# Designing an antibody Fv against the putative HNH nuclease YajD

The most distinctive residue at this site is an arginine near the end of a helix, which offers a binder both a charged side chain and a backbone for hydrogen bonding. It belongs to the putative HNH nuclease YajD from Bacillota, shown here as a sequence that may be just one domain. All structures and binding outcomes below were computed, and none was measured.

Target: MNLYKTPKWIRKRIVILKRDEYMCRECKRYGKTTAATTVHHVIPVEKDLKLAFVNNNLLSLCASCHDAMHDRITNELTALGSLWVTRLGLSPHLEK

Starting Fv: VH: EVKLLESGGGLVKPGGSLKLSCTASGITKKYDMISWVRQIPEKRLEWVASILTPTRYVYPDSVAGRFTISRDNVRNILYLQMSSLRSEDTALYYCARSPNLSYWGQGTLVTVSS VL: DIVMTQAAFSNPVTLGTSASISCRSTKSLSWGFENVQLYWYLQKPGQSPQLLIYQLSNRYSGVPNRFSSSGSGTDFTLRISRVEAEDVGVYYCAQDVRVPLTFGGGTKLEIK

Predicted structure:
Amino acid sequence: MNLYKTPKWIRKRIVILKRDEYMCRECKRYGKTTAATTVHHVIPVEKDLKLAFVNNNLLSLCASCHDAMHDRITNELTALGSLWVTRLGLSPHLEK
Amino acid sequence: EVKLLESGGGLVKPGGSLKLSCTASGITKKYDMISWVRQIPEKRLEWVASILTPTRYVYPDSVAGRFTISRDNVRNILYLQMSSLRSEDTALYYCARSPNLSYWGQGTLVTVSS
Amino acid sequence: DIVMTQAAFSNPVTLGTSASISCRSTKSLSWGFENVQLYWYLQKPGQSPQLLIYQLSNRYSGVPNRFSSSGSGTDFTLRISRVEAEDVGVYYCAQDVRVPLTFGGGTKLEIK
């Protein structure tokens, strides 16, 4: 798991932060301006490595919203995490 | 098959309180995002609450501070506690499966009247 | 808040012909890279609303392909080809780009 230390990731992270105006995109849904601190993989790297650098799979979040994307106990996507999968067109079948 | 059943509606006076229940079968923890949506008689649909994560709840300004979502995880029941009720809260209250409101219950009627 | 506007009635249609229902929003229903967050629901007489279309153009499971939806910016259209008697009801558009979620006032589909 050295993905996050690679020059490619460091550059991609900056591209995504700039795309998102350095703001948490979940907080923006509530009309709030909150600085992003993390670039989140909407589909986890463990589930599909081919999406690790795909811009549509990357989302700028604050720490609080990032922590809300997975259930702390089960490590599964929360409903909020799954909402972003569908919003970005990554898997329309999550509507089960 | 997911089934949603609302209950707890009734007649209440302004300023009163009421607790609605949404019972769901077939819900997994992965998909237990539920929204409350109310329908003002004959026309309008208005969103009034959602649970986004086990610890994150959201409300519109119209009900913020008066309505509270809670959940009984053992019994798989979602509650909407309503307080300081007003006549404009009169509506048929649905629970619906989020994020896309893909399935709705039959609704429970709340009437707020003097 | 984003206001969603619909006419209260469609033009009456003959069974087997096409119908269109318009919806307009006060703001764009996407933010850059996201899918358009427009939804369509049908409430048949005496029933709860049911999802037809999510995220502009995706039919929900079990919805016939004679239902389609398109649009851009702030103008959206639900199109029903070969209208059937079971399509009678009120059609609501809704947005989920920003909290609060908001619905249009509903458009009643009328058959001649």
């Amino acid at each position: 798991m050295n993905l996050y230390k690679t020059p490619k990731w460091i550059r991609k992270r900056i591209v995504i932060l700039k795309r998102d105006e350095y703001m948490c995109r979940e907080c923006k849904r509530y009309g709030k301006t909150t600085a992003a601190t993390t670039v989140h993989h909407v589909i986890p790297v463990e589930k599909d490595l081919k999406l690790a650098f795909v811009n549509n799979n990357l989302l700028s979040l604050c720490a609080s919203c990032h922590d809300a994307m997975h259930d702390r106990i089960t490590n599964e996507l929360t409903a909020l995490g799954s909402l972003w999968v569908t919003r970005l067109g990554l898997s329309p079948h999550l509507e089960k | 098959e997911v089934k949603l059943l609302e209950s707890g509606g009734g007649l209440v006076k302004p300023g009163g309180s009421l607790k609605l229940s949404c019972t769901a079968s077939g819900i997994t923890k992965k998909y237990d995002m539920i929204s409350w949506v109310r329908q003002i008689p004959e026309k309008r649909l208005e969103w009034v609450a959602s649970i986004l994560t086990p610890t994150r709840y959201v409300y519109p300004d119209s009900v913020a501070g008066r309505f509270t979502i809670s959940r009984d995880n053992v019994r798989n029941i979602l509650y909407l506690q309503m307080s300081s009720l007003r006549s404009e809260d009169t509506a048929l209250y649905y629970c619906a499966r989020s994020p896309n409101l893909s399935y709705w219950g039959q609704g429970t009627l709340v009437t707020v009247s003097s | 808040d984003i206001v969603m506007t619909q006419a209260a009635f469609s033009n009456p249609v003959t069974l087997g012909t096409s119908a269109s229902i318009s919806c307009r929003s006060t703001k764009s229903l996407s933010w850059g890279f996201e899918n358009v967050q427009l939804y369509w629901y049908l409430q048949k007489p005496g029933q709860s609303p049911q999802l037809l279309i999510y995220q502009l153009s995706n039919r929900y499971s079990g919805v016939p392909n004679r239902f389609s939806s398109s649009g851009s910016g702030t103008d959206f259209t639900l199109r029903i080809s070969r209208v059937e008697a079971e399509d009678v009801g009120v059609y609501y558009c809704a947005q989920d780009v920003r909290v609060p979620l908001t619905f249009g006032g509903g458009t009643k589909l009328e058959i001649k």

H: and L: mark the binder's heavy and light chains, each numbered sequentially, and unprefixed residues are the target's. The arginine is Arg87. Each candidate was compared with the reference, meaning the best design up to that point.

## CDR-L1 near Arg87 and CDR-H2 near Tyr30

With L:Glu34Tyr applied in CDR-L1, predicted binding was maintained, and the starting design remained the reference. Glutamate had lain against Trp84 and formed a salt bridge with Arg87. Tyrosine gave up the bridge but packed against Arg25, Leu59, Trp84 and Leu88, so broader packing may have offset the lost charge pair.

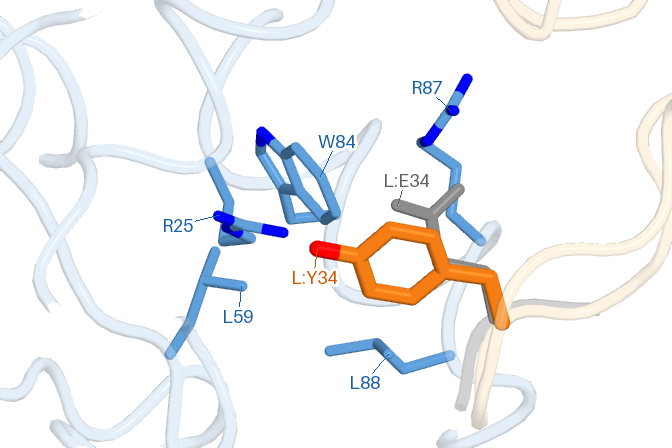
L:Glu34Tyr beside Arg25, Leu59, Trp84, Arg87 and Leu88, with the old side chain gray, the new one orange and target residues blue. The close-ups each come from a single predicted structure, whose polar contacts are dashed; only those that persist from model to model count as bonds in the text.

The thing to know about H:Val58Trp, in CDR-H2, is that it weakened the modelled interaction. Both side chains rested on Tyr30, but with tryptophan, H:Met33 lost Ala79 and H:Thr53 lost Thr78. The large ring probably shifted the heavy chain without finding a new partner, and valine stayed.

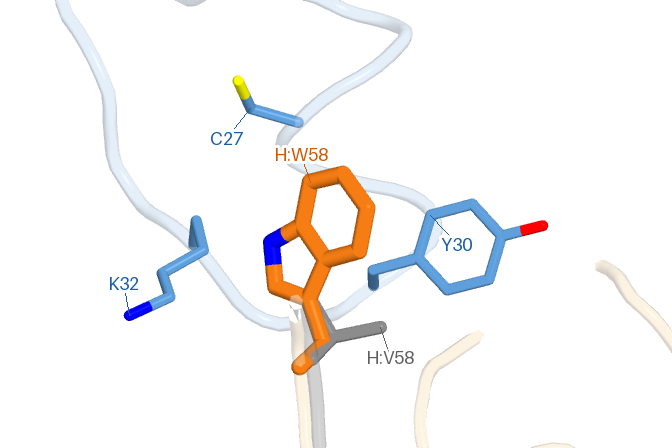
H:Val58Trp near Cys27, Tyr30 and Lys32, with the old binder overlaid on the new pose.

The L:Asn35Lys candidate was a stronger predicted binder and became the reference. In this CDR-L1 position, asparagine had made a backbone-to-backbone hydrogen bond with Arg87. Lysine instead lay along Arg87, Leu88 and Gly89. No salt bridge appeared, which suggests that its long, flexible chain helped by covering the helix end.

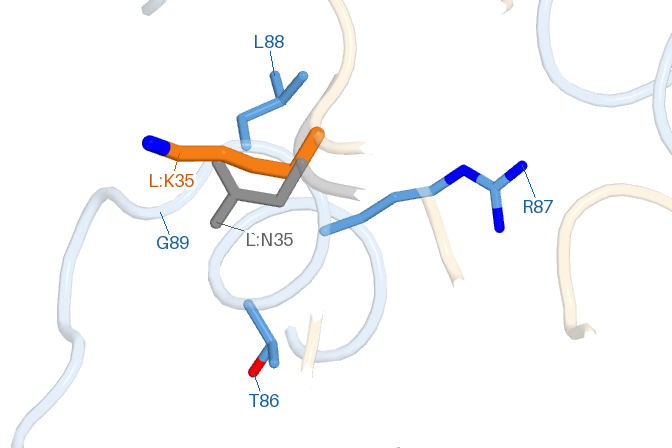
L:Asn35Lys beside Thr86, Arg87, Leu88 and Gly89.

The computed effect of L:Lys35Val was detrimental. Valine restored the backbone bond and packed on Arg87 and Leu88, but missed Gly89, while L:Val97 lost its own backbone bond to Arg87. A short, branched side chain apparently could not match lysine's reach.

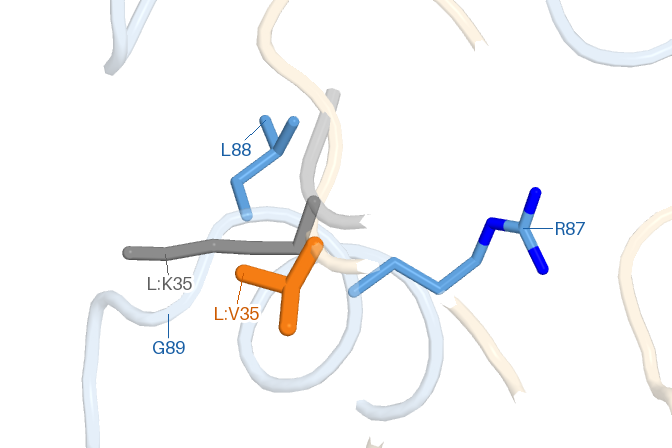
L:Lys35Val beside Arg87, Leu88 and Gly89.

Predicted binding after L:Lys35Tyr deteriorated sharply. Tyrosine reached Leu88 and Gly89 but not Arg87, and neighboring L:Glu34 lost its Arg25 salt bridge and Trp84 contact. Farther away, H:Arg56 traded Ser64 for Glu26 and Leu80. Length alone was evidently not enough, perhaps because a rigid ring disturbed the fit, so lysine was kept.

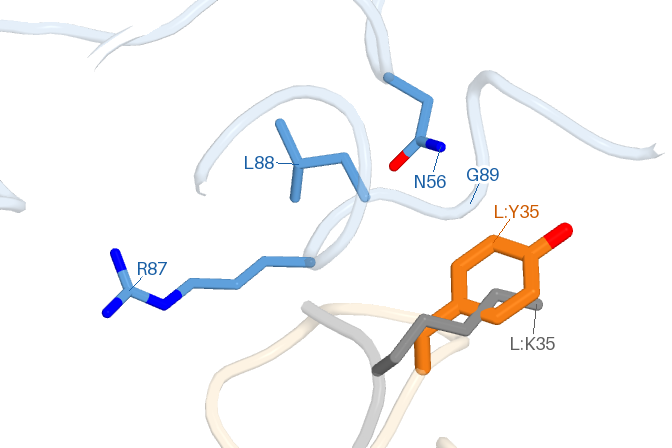
L:Lys35Tyr near Asn56, Arg87, Leu88 and Gly89.

## CDR-L2 and the Thr86 backbone

With L:Gln55Pro applied in CDR-L2, binding was predicted to be reduced, and the substitution was dropped. Glutamine had hydrogen-bonded to the Thr86 backbone, whereas proline, which has no donor, made no lasting contact. L:Glu34 also lost Leu88, and L:Val97 lost its bond to Arg87.

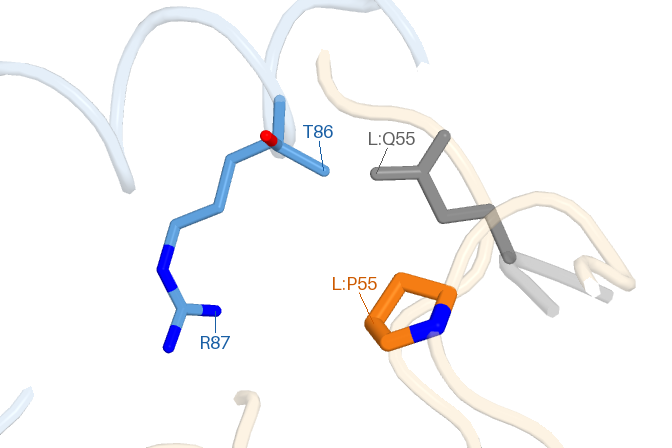
L:Gln55Pro near Thr86 and Arg87.

L:Arg59Tyr, farther along CDR-L2, left the modelled interaction about where it was and was not adopted. Neither residue consistently touched the target. The salt bridge between L:Asp96 and Arg29 disappeared with no evident cost, hinting that it was dispensable.

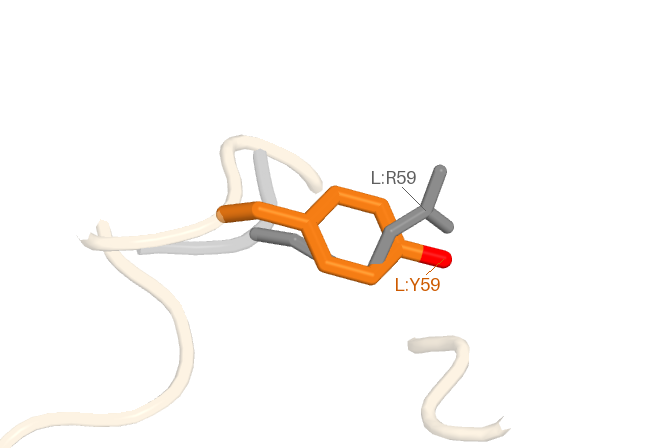
L:Arg59Tyr, with no target residue close enough to be drawn.

The L:Gln55Glu candidate was a weaker binder in the model. Glutamate only grazed Thr86 and Arg87. L:Asp96 gained a salt bridge with Arg87, but L:Trp31, L:Glu34 and L:Val97 each lost contacts. Glutamate has nearly glutamine's shape, yet its carboxylate cannot donate a hydrogen bond to a backbone carbonyl. Together with the proline result, this pointed to the amide donor as the useful feature, and glutamine stayed.

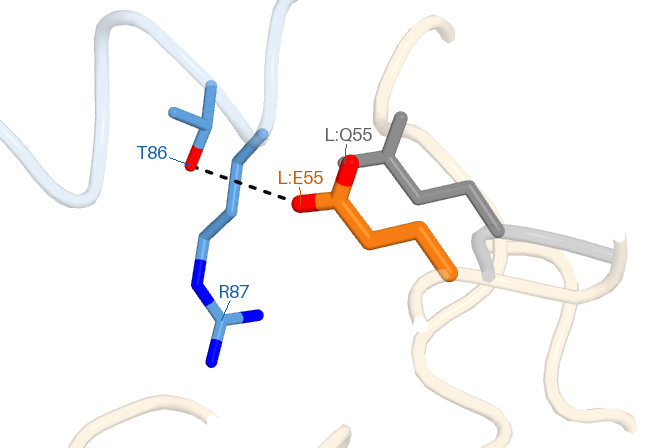
L:Gln55Glu beside Thr86 and Arg87.

## The heavy chain from Ser64 to Thr78, and CDR-L3

The predicted effect of H:Arg56Lys in CDR-H2, combined with L:Asp96Glu in CDR-L3, was detrimental, and neither was kept. Lysine lost arginine's hydrogen bond to Ser64 and merely brushed Tyr30. Glutamate retained the backbone bond to Arg87 but not the Arg29 salt bridge, and H:Pro99 came off Leu83. Both substitutions preserved charge, so geometry probably mattered, though their separate effects could not be told apart.

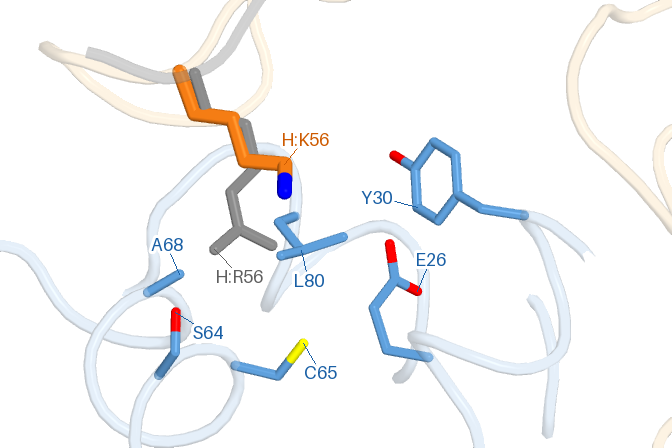
H:Arg56Lys near Glu26, Tyr30, Ser64, Cys65, Ala68 and Leu80.

Computed binding after H:Tyr31Asn in CDR-H1 improved, making this candidate the reference. Tyrosine had packed against Leu77 and Ser82, while asparagine settled against Thr78, and L:Val99 gained contact with Arg29. A smaller polar residue may have let the Fv sit more comfortably against this target loop.

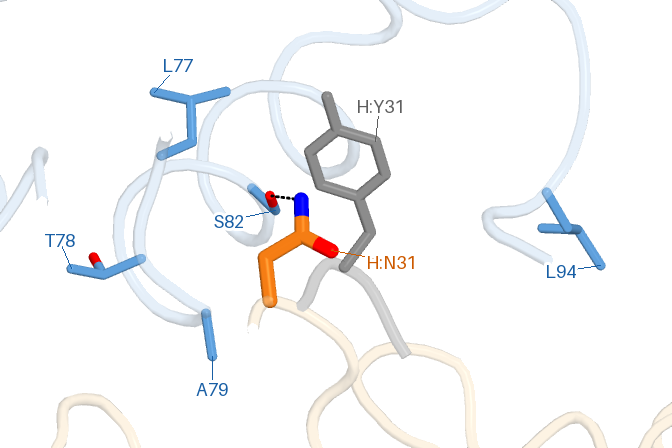
H:Tyr31Asn near Leu77, Thr78, Ala79, Ser82 and Leu94.

With H:Thr53Ser applied in CDR-H2, binding was expected to be maintained, and the reference stood. Threonine had touched Ala68 and Thr78, and serine kept only Thr78. The extra methyl group seemed to contribute little.

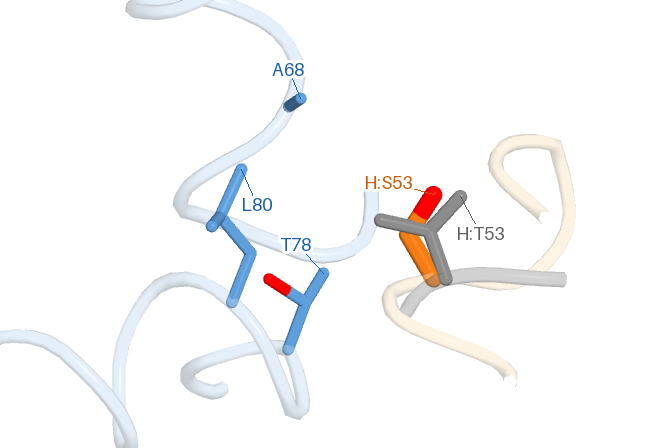
H:Thr53Ser beside Ala68, Thr78 and Leu80.

The thing to know about H:Arg56Val is that it weakened the predicted interaction. In the reference, arginine hydrogen-bonded to both the side chain and backbone of Ser64 and packed on Cys65 and Ala68. Valine held none of these. This isolated the position and suggested that arginine's reach and guanidinium donors mattered, consistent with the earlier lysine candidate. Arginine was retained.

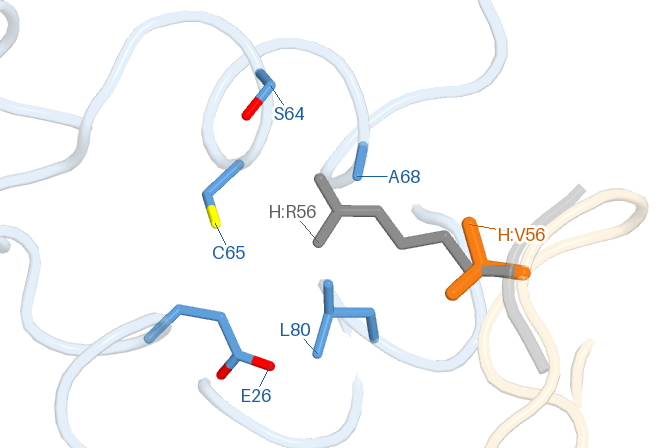
H:Arg56Val near Glu26, Ser64, Cys65, Ala68 and Leu80.

The L:Val97Arg candidate was modelled as no different in binding and was not carried forward. This CDR-L3 residue bonded to Arg87 through its backbone either way, which plausibly explains why such a different side chain was tolerated. L:Trp31 gained packing on Arg25 without clear benefit.

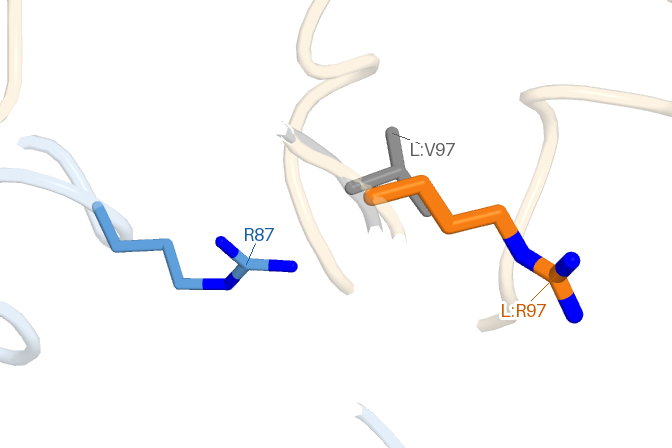
L:Val97Arg beside Arg87.

The computed effect of H:Asn31Ser was neutral, so asparagine stayed. Serine gave up the Thr78 packing and only skimmed Leu77, Ala79 and Ser82. That supported the idea that shedding tyrosine's bulk had mattered more than any particular asparagine contact.

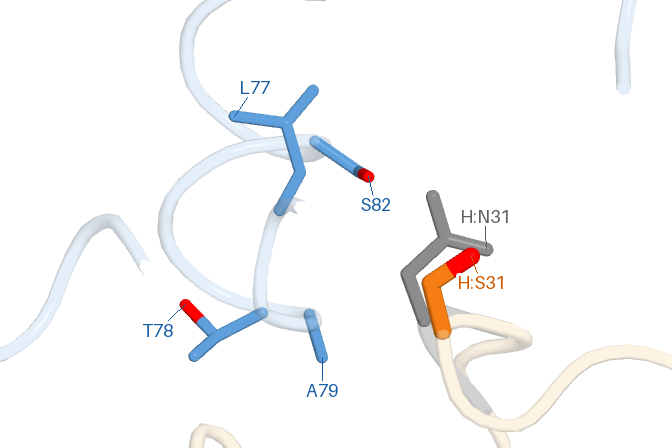
H:Asn31Ser near Leu77, Thr78, Ala79 and Ser82.

## The rim near Glu95, Thr86 and Lys28

Predicted binding after L:Tyr60Phe in CDR-L2 remained comparable, leaving the reference unchanged. Tyrosine had made no stable contact, and phenylalanine touched Glu95 near the target's C-terminus. Such peripheral packing apparently added little.

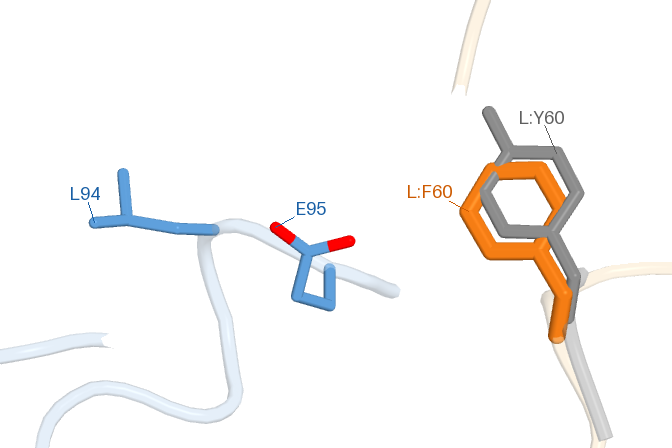
L:Tyr60Phe near Leu94 and Glu95.

With H:Asn100Phe in CDR-H3 and L:Trp31Glu in CDR-L1 applied together, predicted binding was enhanced, and both entered the reference. Asparagine had scarcely reached Thr86, whereas phenylalanine packed against it. In CDR-L1, glutamate kept tryptophan's backbone bond to Arg25 and its packing on Lys28, gave up Arg29, and added a salt bridge with Lys28.

L:Arg98 also gained packing on Lys28 and a hydrogen bond to its backbone. That brought like charges close, which the new glutamate may have eased. Both substitutions made chemical sense, but neither was tried alone, so the credit belonged to the pair.

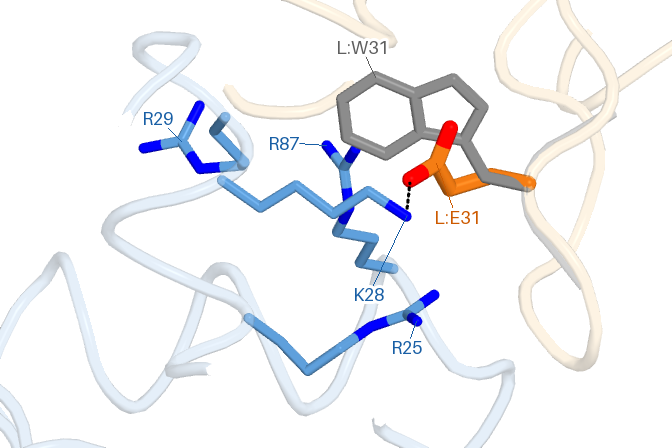
L:Trp31Glu beside Arg25, Lys28, Arg29 and Arg87.

## The whole interface

The best design carried H:Tyr31Asn, H:Asn100Phe, L:Trp31Glu and L:Asn35Lys. It was predicted to bind far better than the starting Fv, with a confidently modelled interface.

Final Fv: VH: EVKLLESGGGLVKPGGSLKLSCTASGITKKNDMISWVRQIPEKRLEWVASILTPTRYVYPDSVAGRFTISRDNVRNILYLQMSSLRSEDTALYYCARSPFLSYWGQGTLVTVSS VL: DIVMTQAAFSNPVTLGTSASISCRSTKSLSEGFEKVQLYWYLQKPGQSPQLLIYQLSNRYSGVPNRFSSSGSGTDFTLRISRVEAEDVGVYYCAQDVRVPLTFGGGTKLEIK

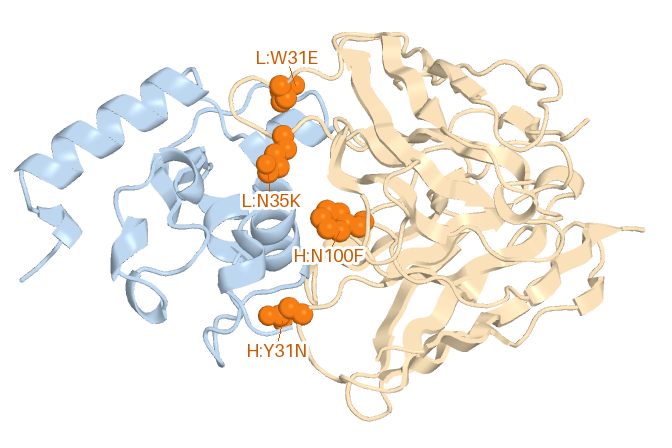
The final complex, with the target pale blue, the binder pale orange and the side chains that differ from the start as orange spheres.

The predictions favored a light chain that held the helix end from Thr86 to Gly89. That meant a hydrogen-bond donor at L:Gln55 and a long, flexible side chain at L:Lys35, with L:Gln37 and the backbones of L:Asp96 and L:Val97 also bonding to Arg87. Against the basic patch of Arg25, Lys28 and Arg87, the best design placed L:Glu31 and L:Glu34, although tyrosine served about as well as the latter.

On the heavy chain, the models favored H:Arg56 reaching Ser64, compact H:Val58 against Tyr30, and a small polar residue such as H:Asn31 or H:Ser31 beside the Leu77 loop. H:Leu52 supplied backbone bonds to Ala79 and Leu80. H:Phe100 on Thr86 was supported only in combination with L:Glu31.

The predictions argued against valine and especially tyrosine in place of L:Lys35, proline or glutamate for L:Gln55, a short hydrophobic replacement for H:Arg56, and bulky aromatics at H:Asn31 or H:Val58. The substitutions tried at H:Thr53, L:Arg59, L:Tyr60 and L:Val97 made little computed difference.